Designing an antibody Fv against a MoaD family protein

The target, a MoaD family protein from a Candidatus Bathyarchaeota archaeon: MSVRVRVLLHANFRETVGKREIIEEINSNSTLRDILDKLAQKYGRDFKQIVDPGTGAISLEFLVSINGRIMRDANVKLNNDDVLILSIPVGGG

The starting Fv: VH: EVQLVQSGAEVKKPGESLRISCKGSGYDFTNHLISWVRQMPGKGLEWMGRILPYSSGSNYSPSFQGHVTLSADKSISTAYLQWSSLKASDTAIYYCARDSWLQYFYFDSWGQGTLVTVSS VL: DIQMTQSPSSLSASVGDRVTITCRASQSVDDDLNWYQQKPGKAPKLLIYAASRLQSGVPSRFSGRLSGTDFTLTISSLQPEDFATYYCQQDYGRYATFGQGTKVEIK

Predicted starting complex, target first:
């Protein structure tokens, strides 16, 4: 079984991919970490910097949300038709 | 109801520091960006930058990088725009706006503006 | 940087006129373009987002269109309350930018 996730891209992510939205199909029971890793392998650049590979923590330099809720931890399950937003490399306070 | 309430008008001299504020209510303050927009007397709107109160991370227009600092105190739902040394050319009205980013990106709620006058 | 060139800078119109304001992006911004209305002494107000989507509470006489990098705001029948300054604004890339504004005056 697969789940379908809408990925909305803003700022440098959109510039890298060339589209505002992509659709990703992933295995059921996949986590936010799994889709972020897939995107990092597929597109490189800033996508590789979203998640700390050792801790699974989402870098505070990026805005990552699922269905309008900001995510700090990538170890969350994704559901079919979830909307993932990736935006803004923010450069500190 | 979403509201952004800004601090009152300021009259300053060149070289002085200043911090103005924007307090948000009626929504999850930490789940949205705050943008700051300058409007010089008789001129148009200029985007200055945005901050995510959740992390205090910020993104500046190249025209304002190094001239202003954005910050936030999420415990009191307040964003700040700060100058370490004002110039006469900083005379303007400054707006904060809630920067919607969920599905579409736009400034859907605006503060009333803060007039800053810098004169010698 | 993405520049938004807005035209005209001002126009005079009568109540009932059809008014068209144009905004051109220096590169593709997809449909990530918004239109704002600002009346004297007031904060801007969102009219249209995503090039053509009407914000809640905005009268249907306002409409937006896009063709490539050209965006238009149309007021189909100008009303007395529509005399204001209008701004386009893109939010495609890392930085937002506004057009220079179009002042719509009574005449």
């Amino acid at each position: 079984m697969s789940v379908r996730v809408r990925v909305l891209l803003h700022a440098n992510f959109r510039e890298t991919v060339g589209k505002r939205e992509i659709i990703e199909e992933i295995n059921s029971n996949s986590t936010l970490r799994d889709i972020l890793d897939k995107l990092a392998q597929k597109y490189g650049r800033d996508f590789k910097q979203i998640v700390d590979p050792g801790t699974g923590a989402i870098s505070l330099e990026f805005l990552v949300s699922i269905n309008g809720r900001i995510m700090r931890d990538a170890n969350v399950k994704l559901n079919n038709d979830d909307v993932l937003i990736l935006s803004i490399p923010v450069g500190g306070g | 109801e979403v509201q952004l309430v800004q601090s009152g008008a300021e009259v300053k001299k060149p070289g002085e520091s200043l911090r103005i504020s924007c307090k948000g209510s009626g929504y999850d303050f930490t789940n949205h960006l705050i943008s700051w927009v300058r409007q010089m007397p008789g001129k148009g709107l200029e985007w200055m930058g945005r901050i995510l109160p959740y992390s205090s991370g910020s993104n500046y227009s190249p025209s304002f990088q190094g001239h202003v600092t954005l910050s936030a105190d999420k415990s009191i739902s307040t964003a700040y725009l700060q100058w370490s040394s004002l110039k006469a050319s900083d005379t303007a009205i400054y707006y904060c706006a809630r920067d919607s980013w969920l599905q579409y990106f736009y400034f859907d709620s605006w503060g009333q503006g803060t007039l800053v006058t810098v004169s010698s | 940087d993405i520049q938004m060139t807005q035209s005209p800078s001002s126009l005079s119109a009568s109540v009932g006129d059809r008014v068209t304001i144009t905004c051109r992006a220096s590169q593709s911004v997809d449909d990530d373009l918004n239109w704002y209305q600002q009346k004297p002494g007031k904060a801007p107000k969102l009219l249209i987002y995503a090039a053509s989507r009407l914000q809640s509470g905005v009268p249907s006489r306002f409409s937006g269109r896009l063709s490539g990098t050209d965006f238009t705001l149309t007021i189909s029948s100008l009303q007395p309350e529509d005399f204001a300054t209008y701004y386009c604004q893109q939010d495609y890339g890392r930085y937002a930018t506004f057009g220079q504004g179009t002042k719509v005056e009574i005449k």

The site ran across a strand surface (L8, H10, L63, S65, I85), bordered by R14, R20, the G68–R72 loop and the P89–G93 tail. Heavy W101 lay on the strands, heavy N31 and Y54 met the loop, and light D31 and D32 formed salt bridges at the R14/R20 patch. Binder residues are marked heavy or light, target residues are unmarked, and numbering is sequential along each chain. All structures and binding effects here were predicted by computation, not measured.

1. With heavy L33V and light D32E/Y92K, the modelled interface deteriorated. No reliable binding arrangement emerged. Light D32 had paired with R14 and R20, and light Y92 had rested against R14, so the lysine may have brought unwelcome positive charge there.

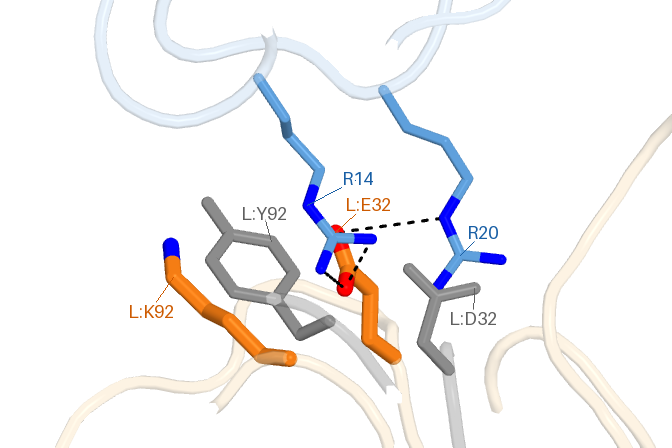
Light Y92K and D32E near R14 and R20, with old side chains gray, new ones orange and target residues blue. Each close-up shows one of several predicted models, with close polar atoms joined by dashes; the text goes by what most predictions agree on, which may be fewer bonds.

2. Heavy R50Y/Y54F/G57I made the modelled interface worse. Its geometry was uncertain. Phenylalanine lacks the hydroxyl available to heavy Y54, which had hydrogen-bonded to R72, but the other replacements could equally have been responsible.

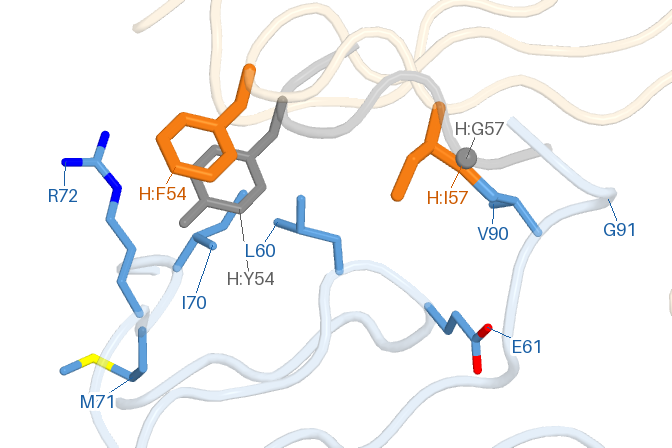
Heavy Y54F and G57I with L60, I70, R72 and V90.

3. The modelled interface deteriorated with heavy S55D and light D32S/R94L. The Fv could not be placed with confidence. Heavy S55 and light R94 had only grazed the target, making the removal of light D32's charge a plausible cause.

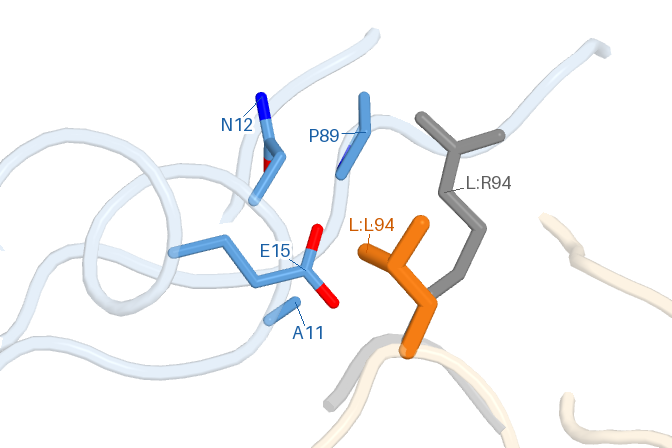
Light R94L, overlaid on the earlier pose, near A11, N12, E15 and P89.

4. Heavy L52I/Y104E with light D31W gave a poorer modelled interface. New contacts could not be assigned. Heavy L52 had leaned on L63, and tryptophan could not reproduce light D31's salt bridge to R20.

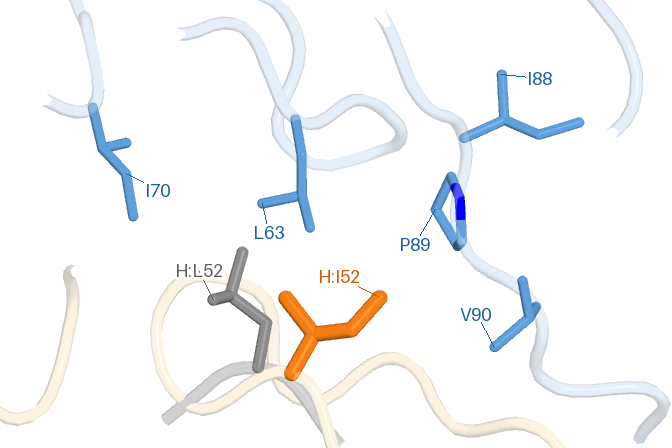
Heavy L52I among L63, I70, P89 and V90.

5. Under heavy L33K/L52V/Y54W, the modelled interface worsened. The placement was again unreliable. The replacements shortened the side chain against L63 and enlarged the ring against I70 and R72, either of which might have spoiled the fit.

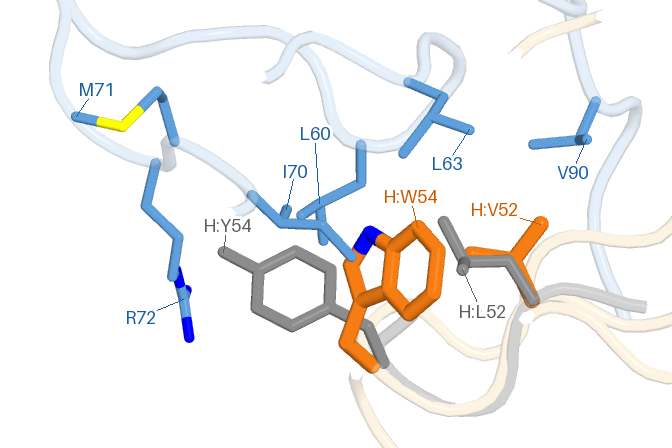
Heavy Y54W and L52V, overlaid on the earlier pose, beside L63, I70 and R72.

6. Heavy G57S with light D32V/G93Y set the modelled interface back. No dependable complex formed. Valine removed an acid facing R14 and R20, while tyrosine may have been too bulky where light G93 had brushed H10 and A11.

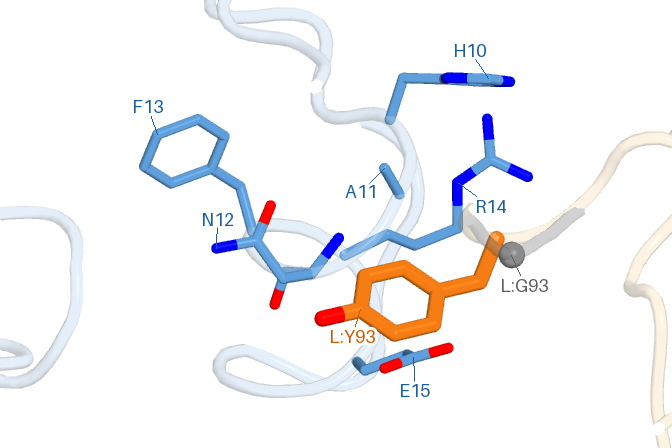
Light G93Y, overlaid on the earlier pose, along H10 to E15.

7. With heavy N31T/Y54I/W101L, the modelled interface deteriorated. All three original residues had touched I70, and heavy N31 had hydrogen-bonded to the G68 and I70 backbone. The new arrangement was too uncertain to explain the loss, and the starting Fv remained the best design so far.

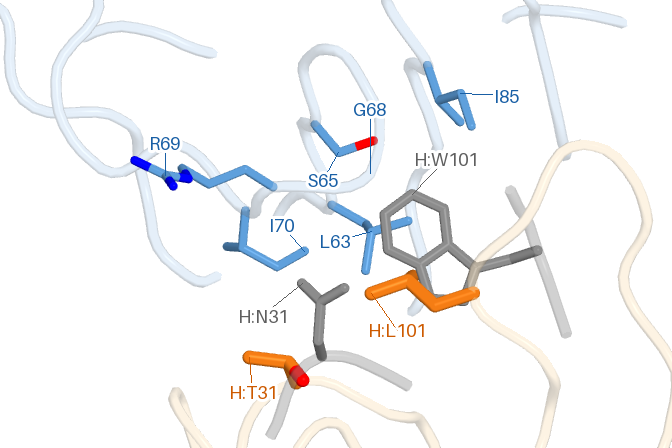
Heavy W101L and N31T with L63, S65, G68 and I70.

8. Heavy G57L/L102G/Q103E improved the modelled interface. Where glycine had only skimmed V90, heavy L57 nestled against L60, E61 and V90, plausibly burying more nonpolar surface. Heavy E103 settled against L8, while heavy G102 gave up the leucine's contact with G68. Light D32 lost its bridge to R20 and light Y92 its contact with R14, but all three replacements were carried forward.

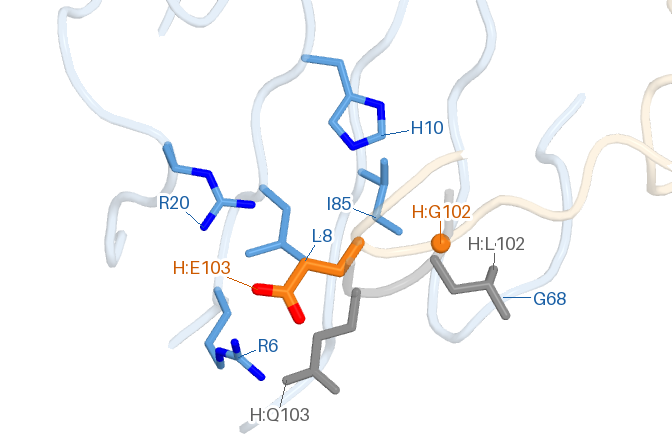
Heavy Q103E and L102G near R6, L8, G68 and I85.

9. Heavy L57Y/F105M with light R94F left the modelled interface about the same. Heavy Y57 exchanged L60 for P89, and heavy M105 kept H10 but lost L63 and P89. Light F94 reached those two, giving up the arginine's I88 contact and hydrogen bond to the G91 backbone. Light D30 and D32 gained bridges to R20. Gains and losses may have cancelled, and the replacements were not kept.

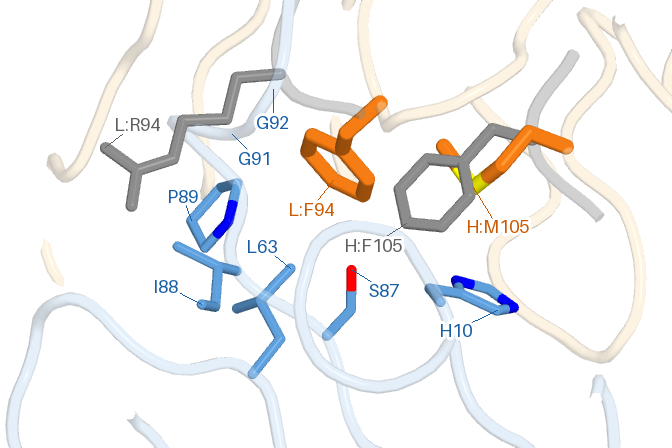
Light R94F and heavy F105M with H10, L63, I88, P89 and G91.

10. The modelled interface improved greatly with heavy S100N/W101T and light Y95R. Heavy T101 retained only L63 of the tryptophan's contacts with L63, S65 and I85, and the other two positions had no steady contact before or after. Elsewhere, heavy E103 gained a salt bridge to R6 and a backbone hydrogen bond to R20, and light D32 regained R20. The smaller residue may have let the loop reseat, although its share was not isolated. This became the best design so far.

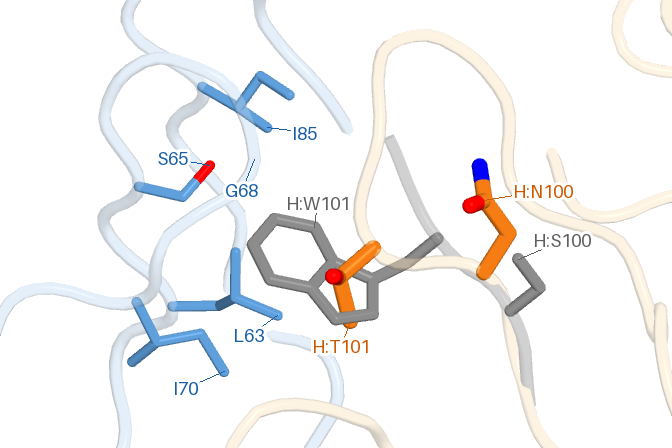
Heavy W101T and S100N near L63, S65, I70 and I85.

11. Heavy L57E/S58A/F105I caused the modelled interface to deteriorate. Heavy A58 kept the backbone hydrogen bond to G91, and heavy I105 still met H10. Heavy E57 held L60 and V90 but lost E61, perhaps through like-charge repulsion. Light D91 and Y92 also lost their backbone hydrogen bonds to H10.

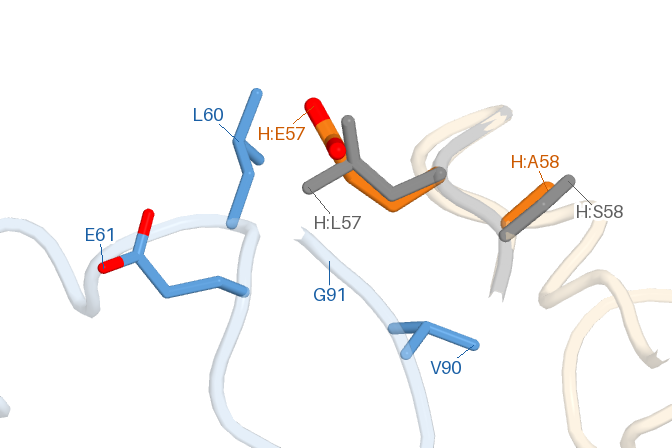
Heavy L57E and S58A beside L60, E61, V90 and G91.

12. With heavy L33H/I51F/E103G, the modelled interface deteriorated sharply. No trustworthy arrangement remained. Glycine removed the side chain that had bridged to R6 and lain against L8, a likely cost, though histidine may also have disturbed heavy L33's fit against P89.

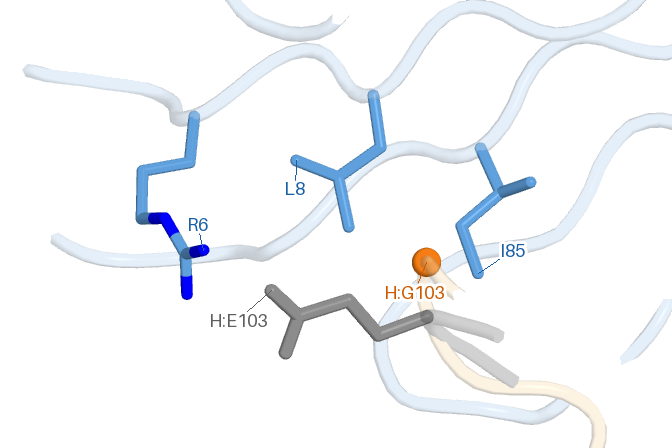
Heavy E103G with R6, L8 and I85.

13. Heavy N31Q/Y54F with light G93S made the modelled interface much worse. The longer heavy Q31 touched R69 and I70 and kept the hydrogen bond to the I70 backbone, but lost the one to G68. Heavy F54 stayed on R72 but shifted from L60 to I70, and light S93 lost the glycine's backbone bond to H10. Heavy R50, L52 and S58 lost contacts with the tail, suggesting a wider displacement.

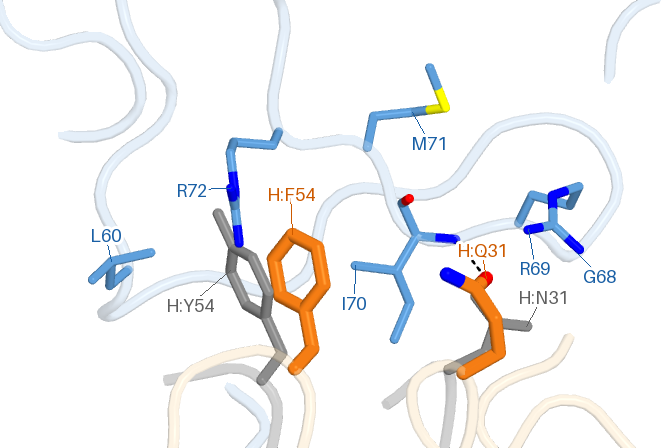
Heavy N31Q and Y54F near L60, G68, R69, I70 and R72.

14. A steep decline in the modelled interface followed heavy N31Q/L57A/F105W. Heavy Q31 again missed G68, and heavy A57 reached only V90, losing L60 and E61. Heavy W105 added L63 and S87 to its H10 contact, but heavy R50 and L52 lost P89 and V90, and heavy E103 lost its bond to R20. The extra ring contacts apparently could not compensate.

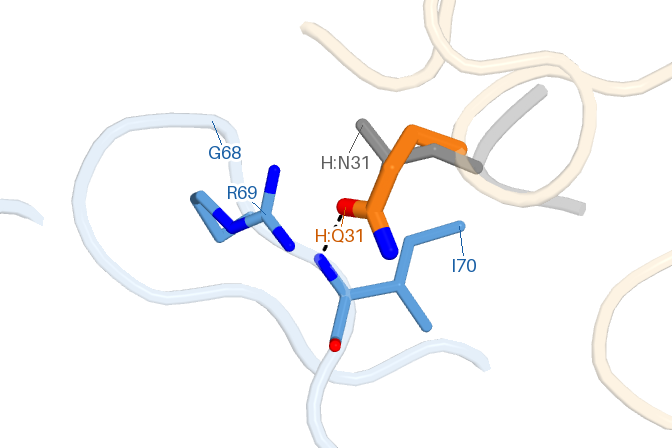
Heavy N31Q against G68, R69 and I70.

15. Heavy L57A/T101Y with light G93S left the modelled interface far poorer. Heavy Y101 added I70 to its L63 contact, but heavy A57 again kept only V90 and light S93 lost the H10 bond. Heavy G102 gained a backbone bond to H10, and heavy R50 moved from P89 to V90, while heavy L52 and S58 lost V90 and G91. As in design 13, the grip on the tail seemed to have slipped.

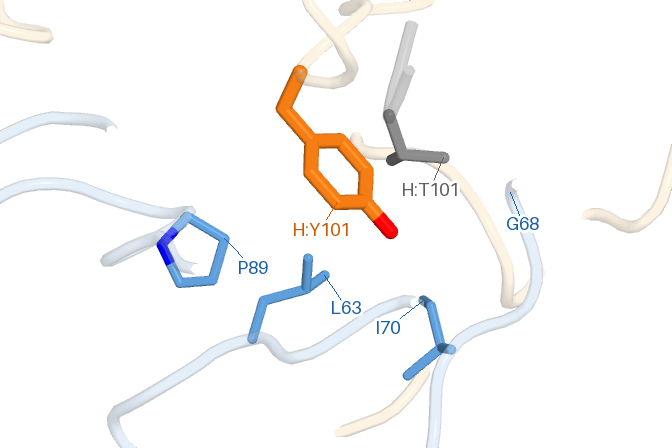
Heavy T101Y with L63, G68, I70 and P89.

Design 10 was best overall, with a confidently modelled interface far better than the starting one. It carried heavy G57L/S100N/W101T/L102G/Q103E and light Y95R: VH: EVQLVQSGAEVKKPGESLRISCKGSGYDFTNHLISWVRQMPGKGLEWMGRILPYSSLSNYSPSFQGHVTLSADKSISTAYLQWSSLKASDTAIYYCARDNTGEYFYFDSWGQGTLVTVSS VL: DIQMTQSPSSLSASVGDRVTITCRASQSVDDDLNWYQQKPGKAPKLLIYAASRLQSGVPSRFSGRLSGTDFTLTISSLQPEDFATYYCQQDYGRRATFGQGTKVEIK

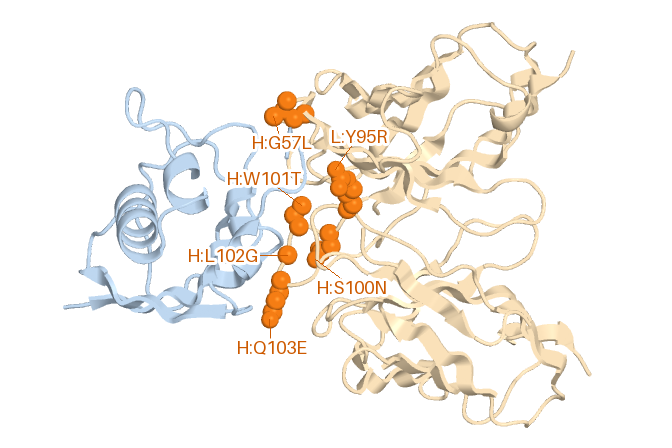
The final complex, target pale blue and binder pale orange, with side chains changed from the start as orange spheres.

Every design combined replacements, so preferences at single positions remain inferences. The predictions favored acids facing the target's arginines: heavy E103 at R6, heavy D28 at R69, and light D30, D31 and D32 at R14 and R20. They favored a sizeable uncharged side chain at heavy 57 against the L60/V90 patch, leucine or possibly tyrosine, and a compact threonine at heavy 101 over L63, beside glycine at heavy 102. Backbone hydrogen bonds secured the edges: heavy N31 to G68 and I70, light D91, Y92 and G93 to H10, and heavy S58 and light R94 to the tail, which heavy L33, R50 and L52 also held.

The predictions argued against removing the acids at heavy 103 or light 31 and 32, enlarging heavy N31 or light G93, replacing heavy Y54, or putting alanine or glutamate at heavy 57. Larger rings at heavy 101 or 105 added local contacts, but appeared in designs that lost part of their hold on the tail.